The starting design was an antibody Fv, a paired heavy and light variable domain, set against an Lrp/AsnC family transcriptional regulator from a Candidatus Bathyarchaeota archaeon. All structures and binding effects here were computed, and none was measured.

Target sequence: MNLKSGSEDEVCEALTEYPEVKEVAVIYGEYDALIKVKTENMKSLDTFIIEKLRSIPNIFLTATMLIAKQYK

Starting design: VH: QVQLVESGGGVVQPGRSLRLSCAASGFTFSDYNMHWVRQAPGKGLEWVAIIYSDGETKYYADSVKGRFTISRDNSKNTLHLQMNSLRAEDTAIYYCARLGGPYGDGGTLRYDAVWGQGTTVTVSS VL: QSVLTQPPSVSEAPRQRVTISCSGSSSNIGRGTVNWYQQFPGKAPKLLIYYSNNRASGVSDRFSGSKSGTSASLAISGLQSEDEAYYYCAAKDLSTGATVFGGGTKLTVL

The predicted pose of the binder on its target:
């Protein structure tokens, strides 16, 4: 996620209140923050992104990556 | 108009159980994570437990873990605290509290906390 | 033992300014935001400040909050007798979702 400068703590702390959101971090690099999201299926993920995530102010770019297999 | 009302407090002996309830009104209860916070006589605030809006994700203070169970019924707008194996140190006013913003609020980061007036639990022999 | 450290009491004359400190750690204040609550004796707490520096609805602009590193401050200017109360800082433990409180500070207006 790319966030408005100076809003990282407010946005990230709000996301910790979301039951689908399992991890939240402010990061260095091309993106400002990373969240790990768990949903039951692809339809639930799309609903979460459209109705919950994109409704938060100061998030102006998101990139989604699906975990195909987790080793740790 | 936003309101939280606790009930179920009383005087009990150590080792006994009580069940606290909290009725919510004036807001969309199912959008919020809910907390119990207690205050022993003459002491500060102590966080007890949280239950998330999904009704499944729960966390407890170490002092109550294994003895207390938080639950909610989103269809009835009620929060509960089942307190088992009560001890003298559990004596406190117990507050039902909304301490965070709504889940999926349509883009505002503004919120206001809501506290009930509390229900008193006294554990004495 | 509160997780966040506040002075047990502060006092100041009317119309003066007072600050109440709140000291935490990198696991709470250092990673997130700080709320402040006002509690009159026999009453439930009331939110004053959220997200470290935003005033709750209906709260006088005499109240302001700030955060730096692992510490936060509540400032009250133009002290009035009705400001006598207990004040608590609070932060979220971002590893557990728990709310952690300071021990509270009793404000006395002299």
């Amino acid at each position: 996620m790319n966030l408005k400068s100076g809003s990282e703590d407010e946005v990230c702390e709000a996301l910790t209140e979301y039951p689908e959101v399992k991890e939240v971090a402010v990061i260095y690099g091309e993106y400002d923050a990373l969240i790990k999201v768990k949903t039951e299926n692809m339809k639930s993920l799309d609903t979460f992104i459209i109705e919950k995530l994109r409704s938060i102010p100061n998030i102006f770019l998101t990139a989604t990556m699906l975990i195909a297999k987790q080793y740790k | 108009q936003v309101q939280l009302v606790e009930s179920g407090g009383g005087v009990v002996q150590p080792g006994r159980s009580l069940r606290l309830s909290c009725a919510a009104s004036g807001f969309t209860f199912s959008d919020y994570n809910m907390h119990w916070v207690r205050q022993a006589p003459g002491k500060g605030l102590e966080w007890v437990a949280i239950i998330y809006s999904d009704g499944e994700t729960k966390y407890y203070a170490d002092s109550v873990k294994g003895r207390f169970t938080i639950s909610r019924d989103n269809s009835k707008n009620t929060l509960h605290l089942q307190m088992n194996s009560l001890r003298a140190e559990d004596t406190a006013i117990y507050y039902c509290a909304r301490l965070g913003g709504p889940y999926g609020d349509g883009g505002t980061l503004r919120y206001d906390a809501v506290w009930g007036q509390g229900t008193t639990v006294t554990v004495s022999s | 033992q509160s997780v966040l450290t506040q002075p047990p009491s502060v006092s100041e004359a009317p119309r003066q300014r007072v600050t109440i400190s709140c000291s935490g750690s990198s696991s709470n204040i250092g990673r997130g935001t700080v709320n402040w609550y006002q509690q009159f004796p026999g009453k439930a707490p009331k939110l004053l400040i959220y997200y470290s520096n935003n005033r709750a609805s209906g709260v006088s602009d005499r109240f302001s909050g700030s955060k730096s590193g692992t510490s936060a401050s509540l400032a009250i200017s133009g002290l009035q007798s009705e400001d006598e109360a207990y004040y608590y800082c609070a932060a979220k433990d971002l590893s557990t979702g728990a709310t952690v409180f300071g021990g509270g500070t009793k404000l006395t207006v002299l």

Numbering runs sequentially along each chain, and residues without a heavy or light label belong to the target.

The antibody sat across an acidic helix and the loop after it. Light K67 formed a salt bridge with D9, light Y51 lay against E10, and light T33 hydrogen-bonded to E13. Heavy N33, heavy Y52 and light K92 gathered around T16 and E17, while heavy CDR-H3 reached toward K52 and P57.

## Heavy 57, 103 and 105

The first mutant had three heavy swaps: T to D at position 57, Y to L at 103 and D to S at 105. Only heavy Y103 had steady contacts, lying against Y18, P19, E20 and K52 and hydrogen-bonding to E20.

The trio seemed to enhance predicted affinity and was carried forward. Heavy L103 settled against E17 and Y18, heavy D57 brushed P19 and K22, and heavy S105 grazed E51. Removing a negative charge near E51 may have helped, though no swap was tested alone.

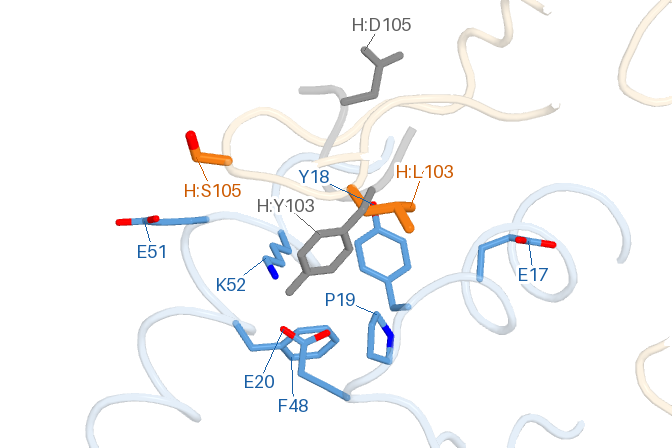
Heavy Y to L at 103 and D to S at 105 near E17, Y18 and E51, with old side chains gray, new ones orange and target residues blue. The close-ups each come from a single predicted structure, whose polar contacts are dashed; some don't hold up in repeat predictions, and the text doesn't count them.

## Heavy 52, 53 and 107

Next came heavy Y to H at position 52, S to F at 53 and G to L at 107. The tyrosine had hydrogen-bonded to the T16 backbone and covered E17 and P19. The serine skimmed P19, and the glycine's backbone bonded to S55.

With these swaps, the predicted hold loosened sharply, and no reliable pose emerged. Histidine may have lacked the reach, or the bulkier newcomers may have crowded the interface.

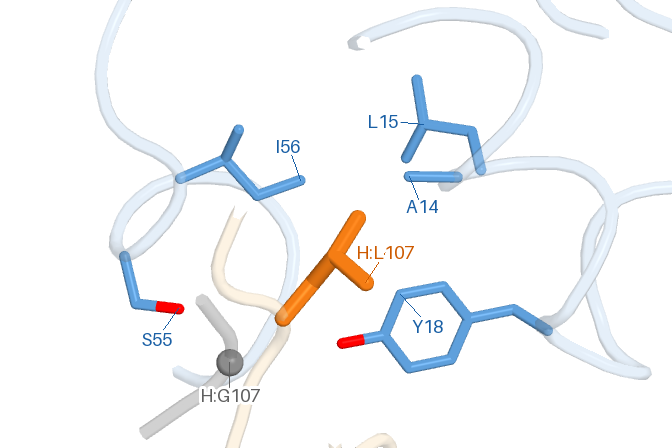
Heavy G to L at 107 near Y18, S55 and I56.

## Heavy 101

This mutant changed G to N at heavy position 101, in CDR-H3, where glycine had made no lasting contact.

The swap rendered the binder more potent in the model, and it was kept. Asparagine lay against E17 and hydrogen-bonded to it through both backbone and side chain. Its amide suits a carboxylate, which probably outweighed the loss of a heavy N33 hydrogen bond and the light K92 salt bridge to that same glutamate.

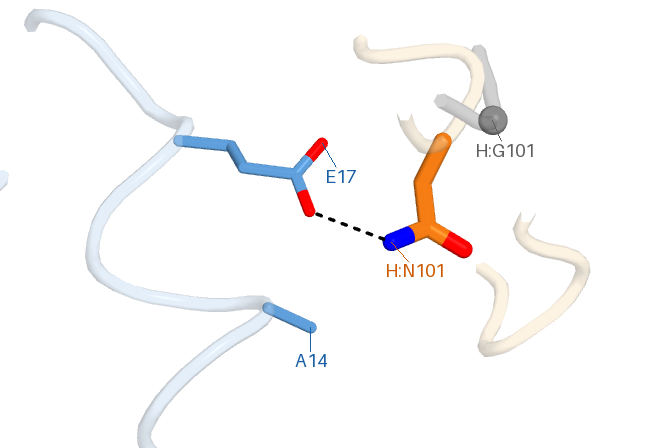
Heavy G to N at 101 beside A14 and E17.

## Light 92

Here the swap was K to R at light position 92, in CDR-L3. The lysine had hydrogen-bonded to T16.

The predicted result was a large setback. Arginine reached the T16 backbone and paired with E17, but heavy Y52, N101 and L103 each lost a hydrogen bond. The broader charged group apparently disturbed its neighbors.

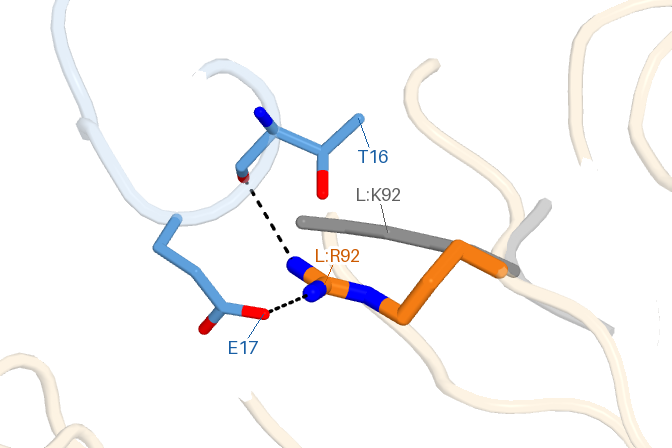
Light K to R at 92 near T16 and E17, with the old binder laid onto the new pose.

## Heavy 100 and 102, light 33

Heavy G to Y at position 100 and P to Y at 102 joined light T to A at 33. The heavy residues had only grazed E17 and Y18, while the threonine touched D9 and E10 and bonded twice to E13.

Predicted binding deteriorated greatly. The pose moved, and although heavy Y100 met E17, heavy L103 left E17 and Y18. Light A33, lacking a hydroxyl, kept only the backbone bond to E13. Either that loss or a reshaped CDR-H3 could have been responsible.

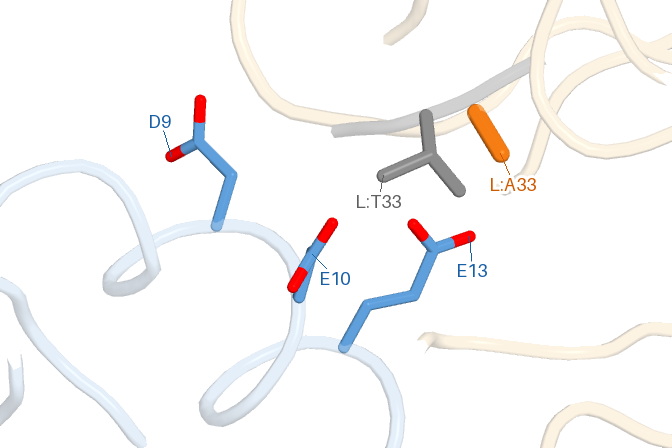
Light T to A at 33 beside D9, E10 and E13.

## Heavy 52 and 111, light 32

This mutant combined heavy Y to G at position 52, heavy Y to W at 111 and light G to A at 32. Heavy Y52 had bonded to T16 and covered E17 through P19. The other two lightly touched the acidic helix.

Built from the best design so far, it was predicted to be much the weaker binder, with no trustworthy pose. Losing the ring and hydroxyl of heavy Y52 was a plausible cause, though not an isolated one.

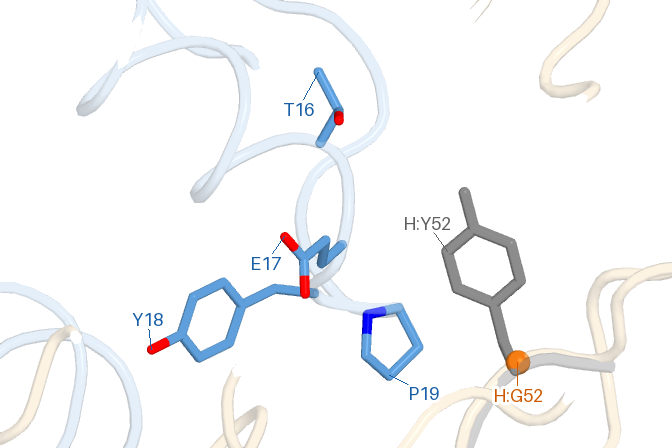
Heavy Y to G at 52 near T16 through P19, laid onto the earlier design's pose.

## Heavy 53 and 104, light 31

The swaps were heavy S to A at position 53, heavy G to N at 104 and light R to N at 31. The old residues had brushed P19, K52 and D9, respectively.

The set seemed to diminish computed affinity severely. Heavy N104 made a backbone bond to Y18, and the other two made no stable contact. Heavy Y52 lost its bond to T16, heavy D54 left P19, and heavy D57 lost a salt bridge with K22, suggesting that CDR-H2 had been unsettled.

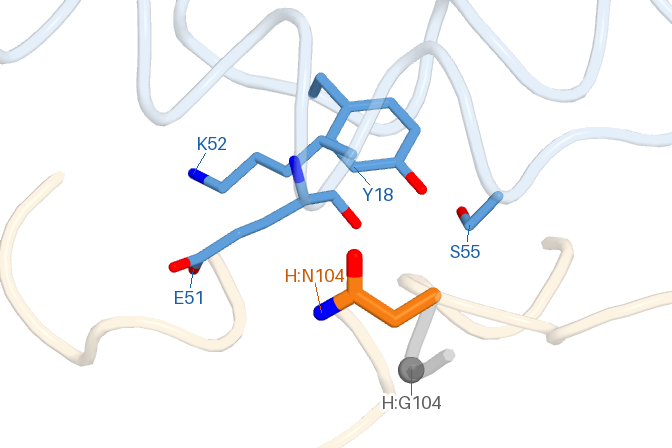
Heavy G to N at 104 near Y18 and K52, with the old binder laid onto the new pose.

## Light 99

This mutant carried T to V at light position 99, a CDR-L3 residue with no steady target contact.

With valine present, the modelled hold became far looser. Valine made no contact either, yet the pose shifted and the same three CDR-H2 interactions vanished. The contacts did not explain why.

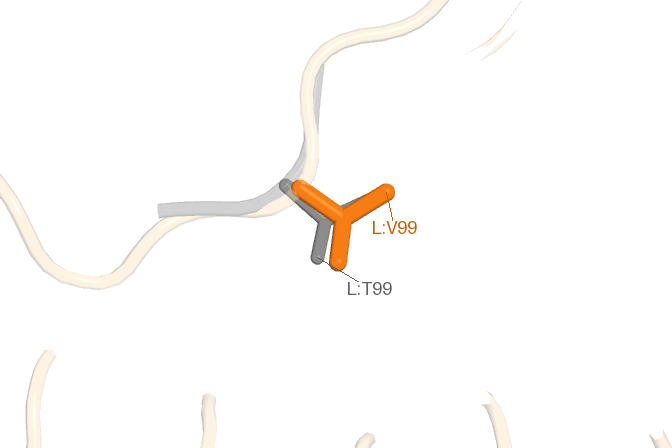
Light T to V at 99, with the old binder laid onto the new pose and no target residue close enough to draw.

## Light 94

Next was L to F at light position 94, where leucine had not engaged the target.

The swap left predicted potency about the same and was not kept. The ring rested on E13 and T16. Heavy N33 and light K92 regained their links to E17, but heavy N101 lost its bonds there and heavy D57 its salt bridge, so gains and losses may have cancelled.

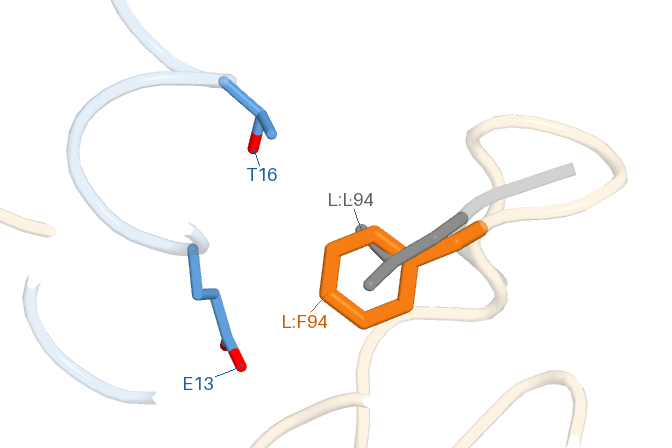
Light L to F at 94 beside E13 and T16.

## Heavy 103 and 109, light 31

Heavy L to S at position 103 and L to Y at 109 came with light R to L at 31. Heavy L103 had covered E17 and Y18 and made a backbone bond to K52. Heavy L109 nestled against V11, I56 and P57, and the arginine skimmed D9.

The prediction was a major setback, without a dependable pose. Serine offers little nonpolar surface, and tyrosine may have been too large for the hydrophobic patch.

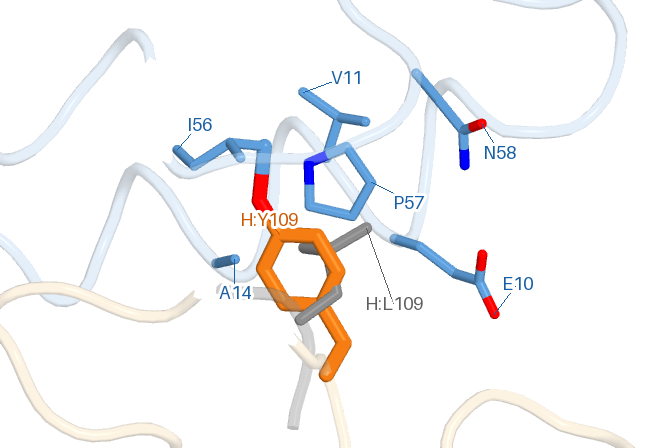
Heavy L to Y at 109 near V11, I56 and P57.

## Heavy 101 and 103, light 33

This mutant had heavy N to K at position 101, heavy L to M at 103 and light T to K at 33. The old residues had bonded to E17, covered E17 and Y18, and bonded to E13, respectively.

Binding was predicted to deteriorate, and the pose shifted. Methionine preserved the packing and light K33 paired with D9, but heavy K101 only brushed the helix. Added positive charge apparently could not replace well-placed hydrogen bonds.

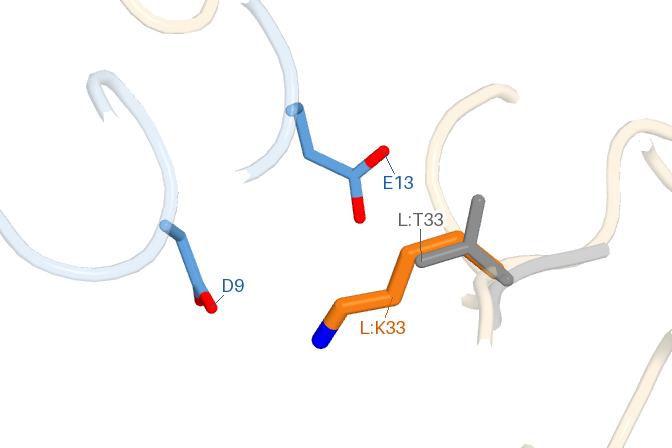
Light T to K at 33 near D9 and E13, with the old binder laid onto the new pose.

## Light 94, 97 and 98

Three swaps fell in light CDR-L3: L to F at position 94, G to N at 97 and A to S at 98. None of the old residues had steady target contacts.

The mutant was the stronger binder in the model and became the best design so far. Light F94 lay against E13, the other two stayed off the target, and heavy D57 lost its salt bridge. Since phenylalanine alone had been neutral, one or both companions probably mattered, perhaps by shaping the loop.

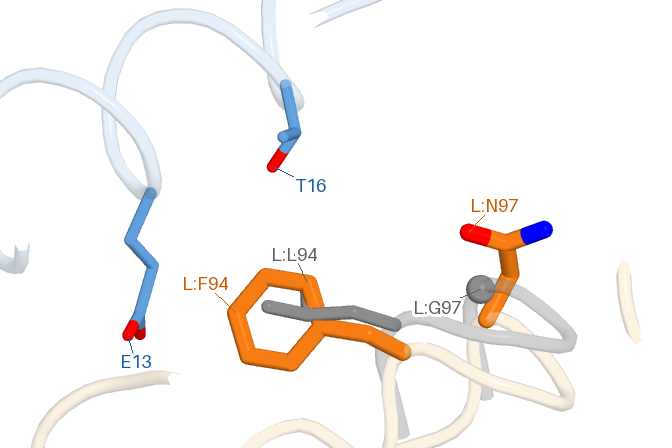
Light L to F at 94 and G to N at 97, with E13 and T16.

## Heavy 56, light 32 and 94

Heavy E to D at position 56 accompanied light G to A at 32 and F to I at 94. The glutamate had no steady contact, the glycine grazed D9 and E13, and the ring rested on E13.

These swaps seemed to reduce predicted affinity. Heavy D56 stayed clear, light A32 just reached E13, light I94 lost touch, and heavy L109 left E10. The missing ring may have contributed.

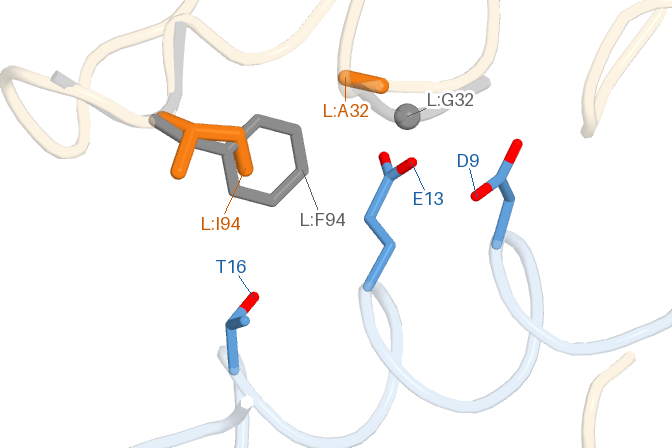
Light F to I at 94 and G to A at 32 near D9, E13 and T16.

## Light 32, leucine

Here the only swap was G to L at light position 32, the CDR-L1 glycine skimming D9 and E13.

With leucine there, the predicted hold weakened drastically. It pressed against C12 and E13, while heavy Y52 lost its bond to T16, heavy G106 its backbone bond to E51, and light T33 its contact with E10. A side chain so near the helix probably disturbed the fit.

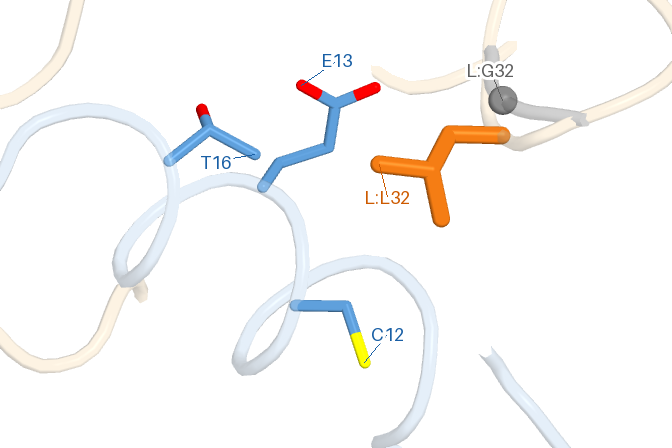
Light G to L at 32 near C12 and E13, with the old binder laid onto the new pose.

## Heavy 109, light 33 and 94

This mutant paired heavy L to V at position 109 with light T to A at 33 and F to T at 94. The leucine had touched E10, V11, I56 and P57, and both light residues had engaged E13.

The swaps rendered the binder far less potent by prediction, leaving no credible pose. Trimming three contacting side chains at once probably removed too much.

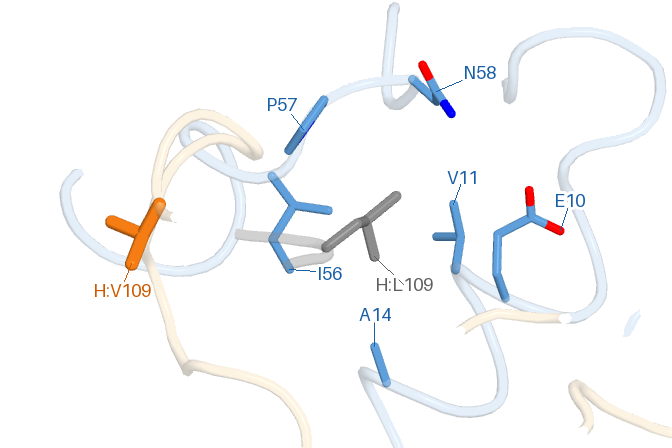
Heavy L to V at 109 near V11, I56 and P57, laid onto the earlier design's pose.

## Light 32, phenylalanine

The swap was G to F at light position 32, again replacing the glycine beside D9 and E13.

The computed result was a setback. The ring lay on E13 and heavy D57 regained K22, but light T33 left D9 and E10, and light K67 lost its salt bridge. Phenylalanine cost less than leucine, so size alone was not the explanation, but both seemed to displace useful contacts.

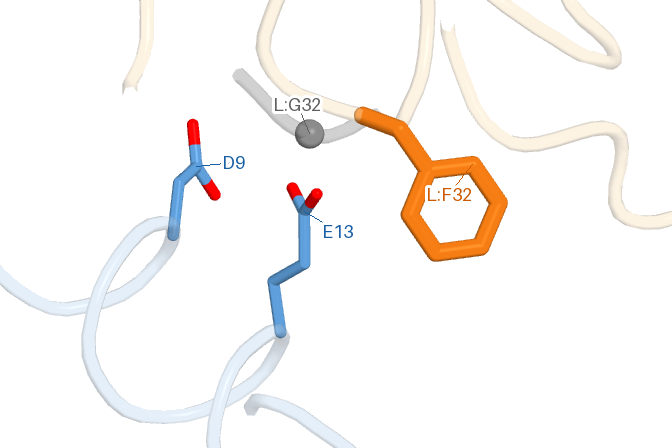
Light G to F at 32 beside D9 and E13.

## What this target wants

The best design overall came from the triple CDR-L3 mutant and was predicted to bind far better than the start. It carried heavy D57, N101, L103 and S105 with light F94, N97 and S98.

Final design: VH: QVQLVESGGGVVQPGRSLRLSCAASGFTFSDYNMHWVRQAPGKGLEWVAIIYSDGEDKYYADSVKGRFTISRDNSKNTLHLQMNSLRAEDTAIYYCARLGNPLGSGGTLRYDAVWGQGTTVTVSS VL: QSVLTQPPSVSEAPRQRVTISCSGSSSNIGRGTVNWYQQFPGKAPKLLIYYSNNRASGVSDRFSGSKSGTSASLAISGLQSEDEAYYYCAAKDFSTNSTVFGGGTKLTVL

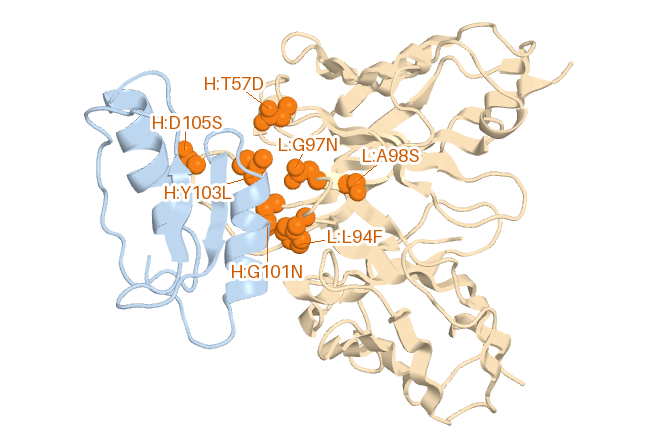
The final complex, with the target pale blue, the binder pale orange and side chains that differ from the start as orange spheres.

The predictions favored precise polar partners along the acidic helix: lysine at light 67 for D9, threonine at light 33 for E13, lysine at light 92 for T16 and E17, and asparagines at heavy 33 and 101 around E17. They favored tyrosine at heavy 52 over T16 through P19, and leucines at heavy 103 against Y18 and heavy 109 against V11, I56 and P57. In the final model, heavy S105 and G106 bonded to E51 and light F94 rested on E13. Most of these preferences rest on contacts and combined swaps.

The clearest things to avoid, each tested alone, were leucine or phenylalanine in place of light G32, arginine at light 92 and valine at light 99. New contacts tended to pay off in the predictions only when the surrounding network survived, and every mutant seen to lose the bond from heavy Y52 to T16 fared worse.